# Reviewing a nanobody design against Thorsellia CueR

The target is CueR, a helix-turn-helix transcriptional regulator from Thorsellia. The site is a mostly helical surface where basic side chains flank a small hydrophobic patch.

Target sequence: MKIGEIAKLVGLTPKSIRFYEATQLLDAPFRQKNGYRQYTQAHLQTLKLIKRARDVGFSLEECRTLISLWRSPCRKSEDVNKTILQKIELITQQINLLTEVKATLTKLSDQCPNNQQSTCPILSELLK

Starting nanobody (VHH): EVQLVESGGGLVQAGGSLRLSCVASGITISNNALAWYRQPPGNERDWVATILGDRTAYADSVKGRFTVSRDNAKNTLYLQMNSLEPEDTATYYCWDYDNDIWGQGTLVTVSS

Co-folded model of the target and the binder:
Amino acid sequence: MKIGEIAKLVGLTPKSIRFYEATQLLDAPFRQKNGYRQYTQAHLQTLKLIKRARDVGFSLEECRTLISLWRSPCRKSEDVNKTILQKIELITQQINLLTEVKATLTKLSDQCPNNQQSTCPILSELLK
Amino acid sequence: EVQLVESGGGLVQAGGSLRLSCVASGITISNNALAWYRQPPGNERDWVATILGDRTAYADSVKGRFTVSRDNAKNTLYLQMNSLEPEDTATYYCWDYDNDIWGQGTLVTVSS
Repeated sequence: MKIGEIAKLVGLTPKSIRFYEATQLLDAPFRQKNGYRQYTQAHLQTLKLIKRARDVGFSLEECRTLISLWRSPCRKSEDVNKTILQKIELITQQINLLTEVKATLTKLSDQCPNNQQSTCPILSELLK
Repeated sequence: EVQLVESGGGLVQAGGSLRLSCVASGITISNNALAWYRQPPGNERDWVATILGDRTAYADSVKGRFTVSRDNAKNTLYLQMNSLEPEDTATYYCWDYDNDIWGQGTLVTVSS
């Protein structure tokens, strides 16, 4: 598929895809004799991972680590295992934090009716 | 013919600075995705920095020390390298991703 097609499927701009290729975050696609890039299903899956990770705040280097792990999930070395465990711990801490924020917002939504003038219990608790 | 020619490499002491240049001929690079790569002795090429429009990105090993920039009037890509370390010793290459053209490289040697 061409760059315009894969860009639509992922929800990225062609400029972002070119940027990721130039940063070695995405493998360069095969180039036909006319110079056009030919993207594969593997490129599509990699770009979906990049977009999702970047949307939640992962750096480009963190994306590179995730892509490396995703391509070779069964490769085990002592250094790779330590790196994986460290990233899992960091992700776990972020999930716990986001879970706490989600719980607070859900509680606010449930306890602050949108059609009336009663005191919001969440605001009362925070003001204490 | 389209060419990229790097210059500005040389021998420098640790903590020193160098500015690499990559002059393009046969094309205009102003809208292209451009990158610096380096190849340490006996190793593969590693990504260093990328510029596309106003977007830049850097490898973690060079963040805060290296700056990539472009002068469209001179059709030239730059890499300003500050606080150089012996680990920065490599042949530095520029790459025009959109045209898939590499320069010939310029050697940077950082002595202790």

Residues are numbered sequentially along each chain, without an antibody numbering scheme. The binder's CDR2 lies over target K15, F19 and A22, its CDR3 faces target R18, E21, R31 and R37, and its framework meets target T23, Q24 and E61. Changes always refer to the binder, and each round is compared with the parent sequence, the best design so far.

Every structure and every effect on binding described here is a computed prediction, not a measurement.

## 1. L52->F + Y97->R

L52->F + Y97->R is far inferior to the starting sequence by the score. In the parent, CDR2's L52 rests against target K15, R18 and F19, while CDR3's Y97 hydrogen-bonds to target E21 and R37. The variant has no reliable pose. A bulkier ring or a positive charge among arginines could be responsible, but the two are not separated.

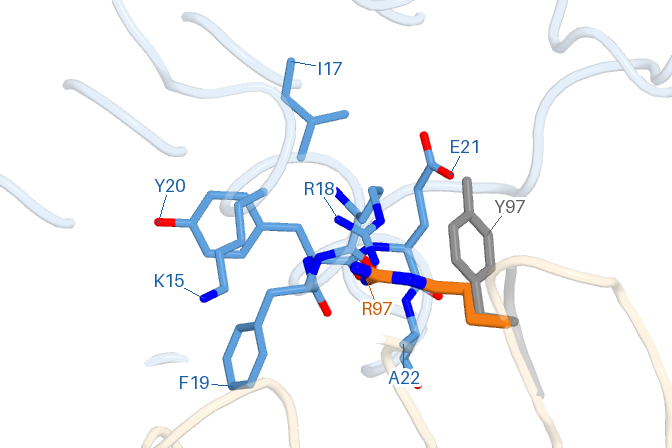
Y97->R overlaid on the parent pose near target R18, E21 and A22, with the old side chain gray, the new one orange and target residues blue. In every panel, a dashed line is a polar contact in that particular model; the text goes by what most predictions agree on, which may be fewer bonds.

## 2. D100->L

By the score, D100->L is far inferior. In this parent, D100 of CDR3 forms a salt bridge with target R31. Leucine cannot pair with that charge, which may be why the model finds no dependable placement.

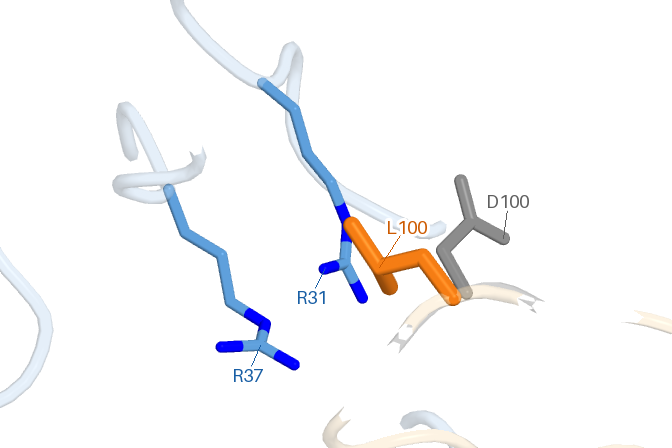
D100->L overlaid on the parent pose, with target R31 and R37.

## 3. Y97->F

Y97->F also proves far inferior by the score. Phenylalanine keeps the ring but lacks the hydroxyl that bonds to target E21 and R37, and the pose becomes uncertain. A purely nonpolar ring seems ill suited to these charged neighbours.

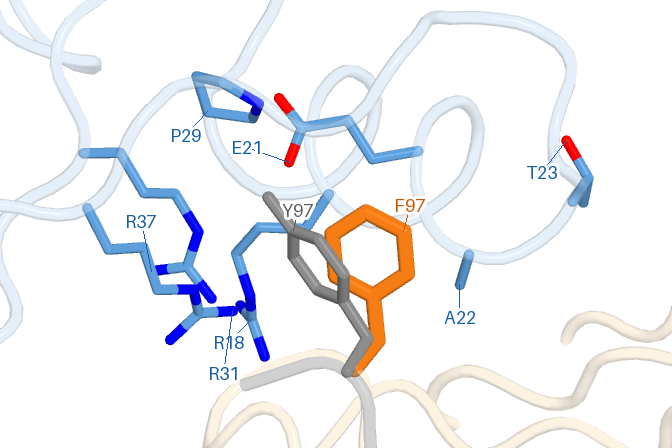
Y97->F overlaid on the parent pose, with target R18, E21, A22 and R37.

## 4. T56->I + Y97->N

T56->I + Y97->N is superior by the score and becomes the parent sequence. CDR2 position 56 only grazes target F19 with either residue. N97 keeps the packing against target E21 and A22 and the backbone hydrogen bond to R31, but gives up tyrosine's contacts with R18 and R37. A compact polar residue may fit more easily, though the contacts do not explain the gain and neither change is isolated.

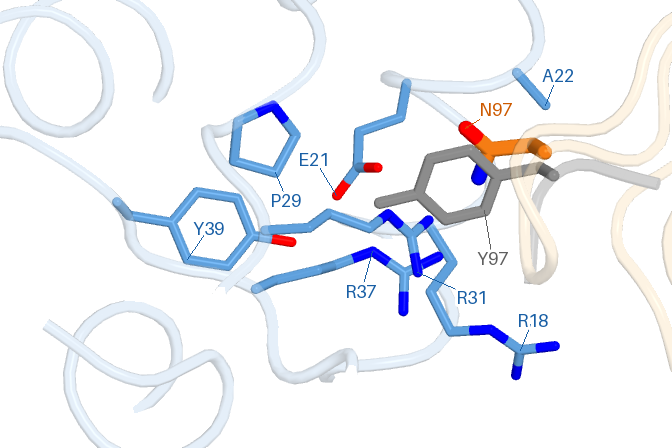
Y97->N with target R18, E21, A22, R31 and R37.

## 5. D98->H

The score puts D98->H far below the new parent. D98 in CDR3 forms salt bridges with target R18 and R37, and its backbone bonds to R31. Histidine removes the negative charge between the arginines, a likely reason that no convincing pose emerges.

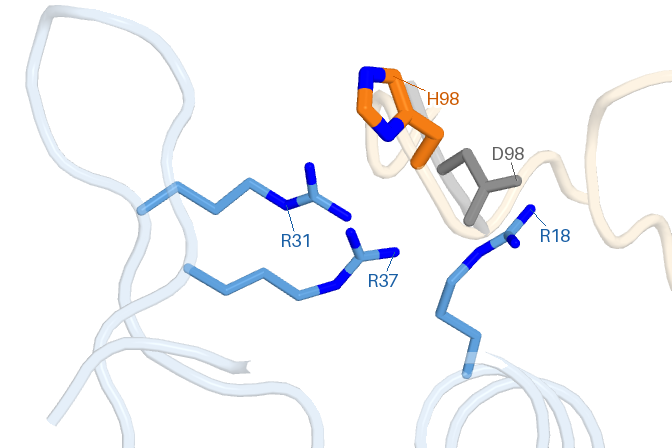
D98->H overlaid on the parent pose, with target R18, R31 and R37.

## 6. D98->L

D98->L is likewise far inferior by the score. Leucine offers target R18 and R37 neither charge nor side-chain hydrogen bonds, and the binder cannot be placed reliably.

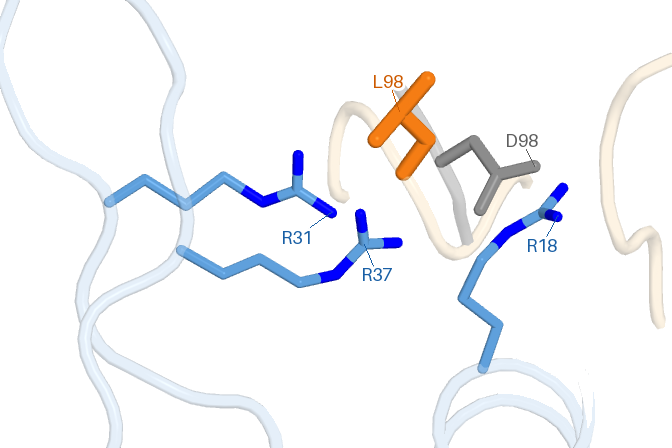
D98->L overlaid on the parent pose, with target R18, R31 and R37.

## 7. I56->L + A59->L

I56->L + A59->L is about level with the parent by the score and is not kept. These CDR2 positions only brush target F19 and E61, respectively, before and after, which may explain their tolerance. Binder N97 gains a hydrogen bond to target E21 without evident benefit.

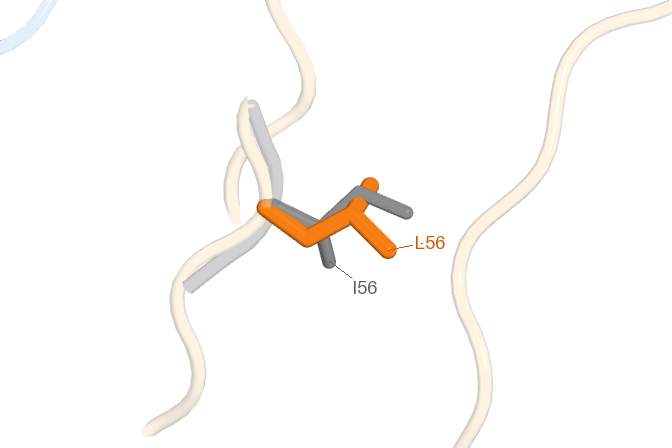
I56->L, with no target residue near enough to be drawn.

## 8. R55->M

R55->M leaves the score essentially unchanged, so arginine stays. In CDR2, R55 hydrogen-bonds to target S16 and lies against F19. Methionine loses the bond but packs against target K15 as well as F19, apparently an even trade.

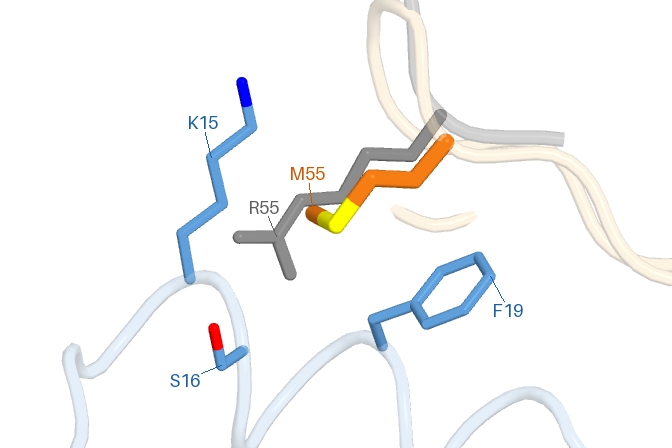
R55->M with target K15, S16 and F19.

## 9. D98->N

With D98->N, the design is far inferior by the score. Asparagine has nearly the shape of aspartate but cannot form its salt bridges to target R18 and R37, and no trustworthy pose results. This points to charge as the requirement.

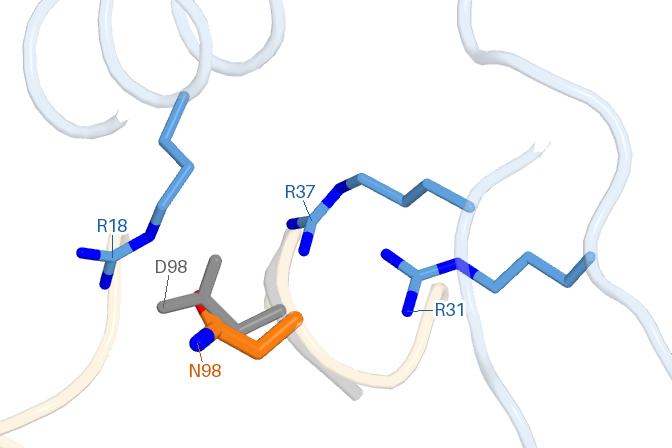
D98->N overlaid on the parent pose, with target R18, R31 and R37.

## 10. D100->L

This time D100->L is superior by the score, and it is carried forward. In the current parent, D100 has only glancing contact with target R31. Leucine packs against that arginine, and binder N97 gains a hydrogen bond to target E21. Unlike in round 2, there is no salt bridge to sacrifice, which plausibly explains why the same change fares differently after round 4.

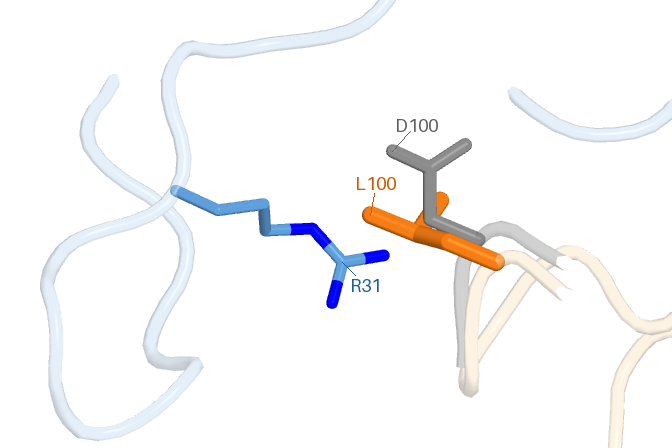
D100->L with target R31.

## 11. L52->E

L52->E comes out far inferior by the score. Leucine covers target F19 and packs against K15 and R18, whereas glutamate yields no dependable pose. Despite the positive charges nearby, this spot seems to need a nonpolar side chain, probably to meet the ring and the basic residues' carbon chains.

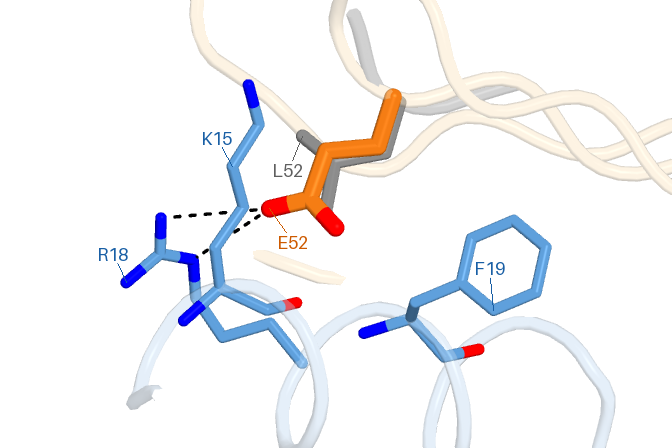
L52->E with target K15, R18 and F19.

## 12. N97->Q + D98->P

By the score, N97->Q + D98->P is far inferior, and its pose is unresolved. Glutamine lengthens the side chain that bonds to target E21, while proline removes the charge facing target R18 and R37 and constrains the backbone. Earlier rounds suggest that losing D98 could suffice, so glutamine cannot be judged separately.

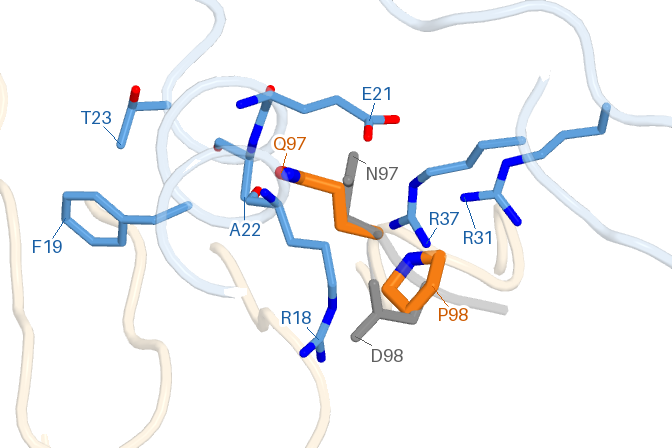
N97->Q + D98->P overlaid on the parent pose, with target R18, E21, R31 and R37.

## 13. G53->D

G53->D is superior by the score and joins the parent sequence. Glycine in CDR2 hardly reaches target K15, but aspartate forms a salt bridge with it, and binder R55 now packs against the same lysine. Here an acid appears to help because it adds a charge pair while leaving the neighbouring L52 packing intact.

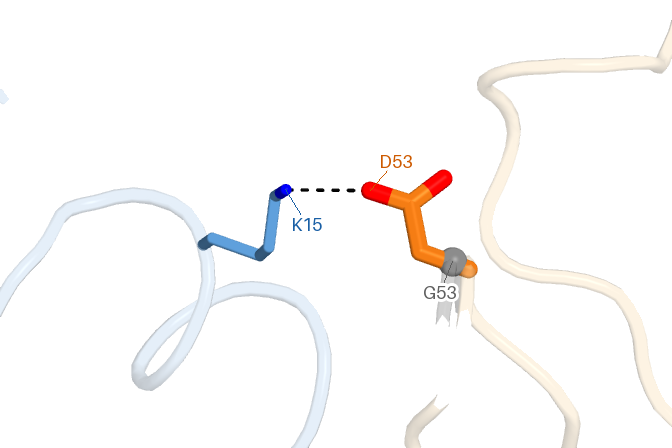
G53->D with target K15.

## 14. N32->E

The score rates N32->E about equal to the parent, and the change is dropped. Both residues at this CDR1 position only skim target R18. No salt bridge forms, so the added charge seems to go unused.

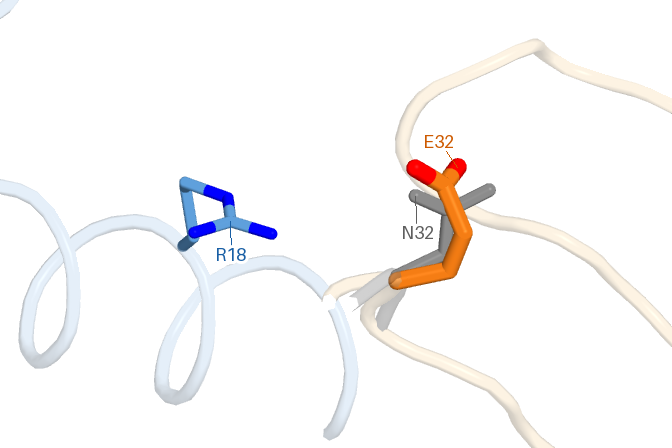
N32->E with target R18.

## 15. N32->A + D98->N

N32->A + D98->N is far inferior by the score. A32 has no consistent target contact. N98 keeps the backbone bond to target R31, but a hydrogen bond to R18 replaces both salt bridges. Binder Y37 gains a bond to the target A22 backbone, while binder W47 and R55 lose their packing on target Q24 and K15, respectively. Given round 9, the missing charge is the likelier cause.

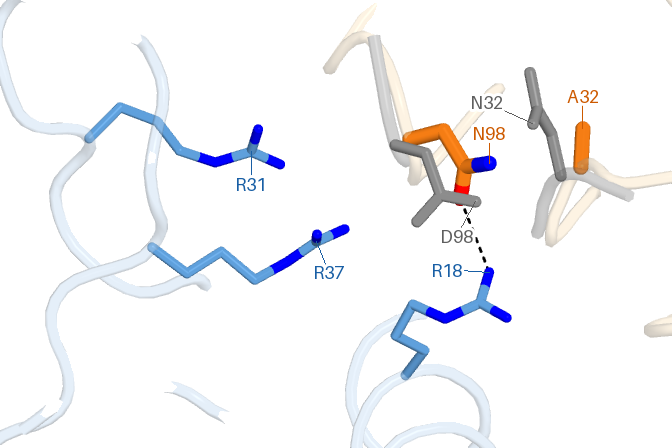
N32->A + D98->N with target R18, R31 and R37.

## 16. D98->L

Repeated on the current parent, D98->L remains far inferior by the score, again without a reliable pose. The changes adopted since round 6 evidently do not make up for the salt bridges to target R18 and R37.

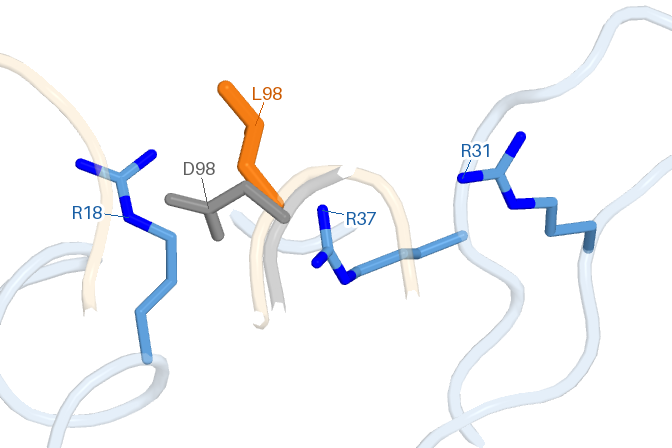
D98->L overlaid on the parent pose, with target R18, R31 and R37.

## 17. L52->V

L52->V is inferior by the score. Valine still packs against target K15 and F19 but no longer reaches R18. Neighbouring contacts shift: binder T50 trades its hold on target A22 for a hydrogen bond to T23, binder Y37 bonds to the A22 backbone, and binder W47 leaves target Q24. The position seems to need leucine's reach as well as its hydrophobicity.

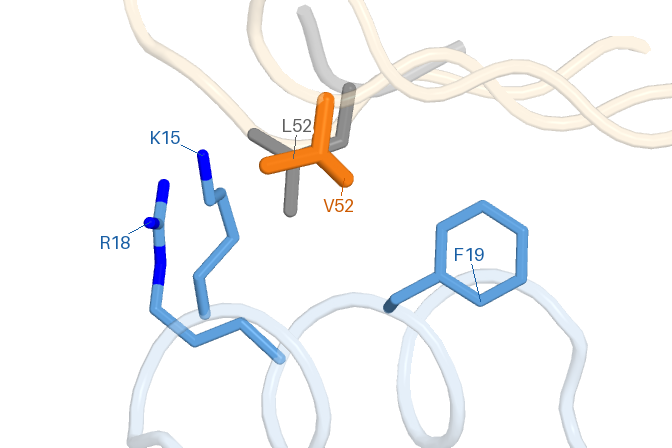
L52->V with target K15, R18 and F19.

## 18. A35->T + N97->R

The score finds A35->T + N97->R far inferior. CDR1 position 35 stays at the fringe of target A22. R97 retains the packing against target E21 and A22 and the backbone bond to R31, but loses the hydrogen bond to E21 and forms no salt bridge. Repulsion from target arginines is possible here, as in round 1, but arginine is never tested alone.

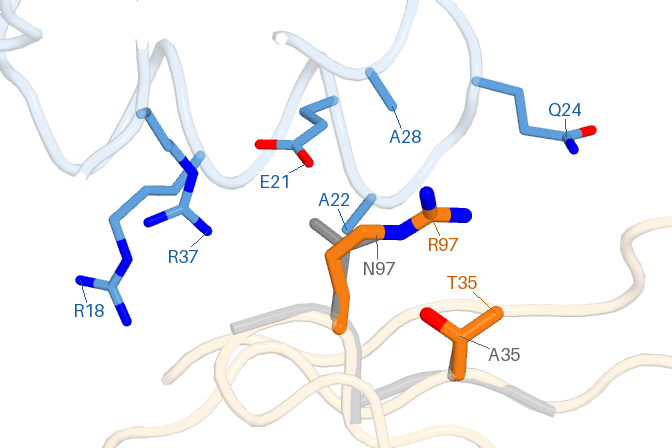
A35->T + N97->R with target R18, E21, A22 and R37.

## The resulting design

The best design comes from round 13 and carries G53->D + T56->I + Y97->N + D100->L. It is far superior to the start by the score, and its predicted interface is moderately confident.

Final sequence: EVQLVESGGGLVQAGGSLRLSCVASGITISNNALAWYRQPPGNERDWVATILDDRIAYADSVKGRFTVSRDNAKNTLYLQMNSLEPEDTATYYCWDNDNLIWGQGTLVTVSS

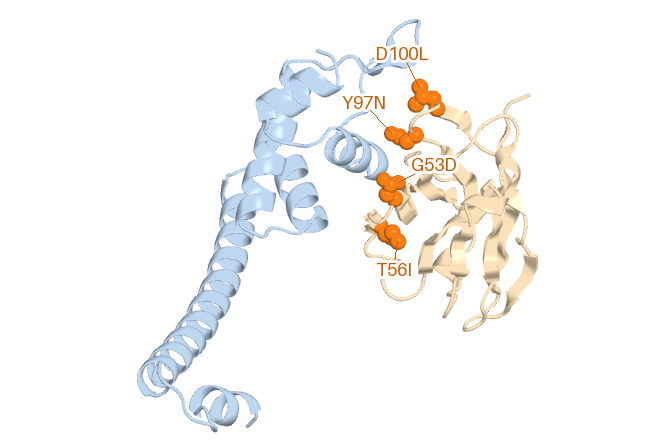
The whole final complex, with the target pale blue, the binder pale orange and side chains that differ from the start as orange spheres.

## What the target wants

The predictions favor two anchors on the binder: aspartate at 98, between target R18 and R37, and leucine at 52, across target K15, R18 and F19. Around them, they favor aspartate at 53 for target K15 and a compact polar asparagine at 97 for target E21, although asparagine arrives together with I56. Leucine at 100 suits target R31 once the original salt bridge there is gone. Binder Y37, W47 and T50 cover target A22, T23 and Q24 but remain untested, while positions 32, 55, 56 and 59 show some tolerance.

The predictions argue against removing the charge at 98, shortening or charging the side chain at 52, and placing phenylalanine, or probably arginine, at 97. On this basic surface, an added acid is predicted to help where it pairs with a target charge without displacing hydrophobic packing.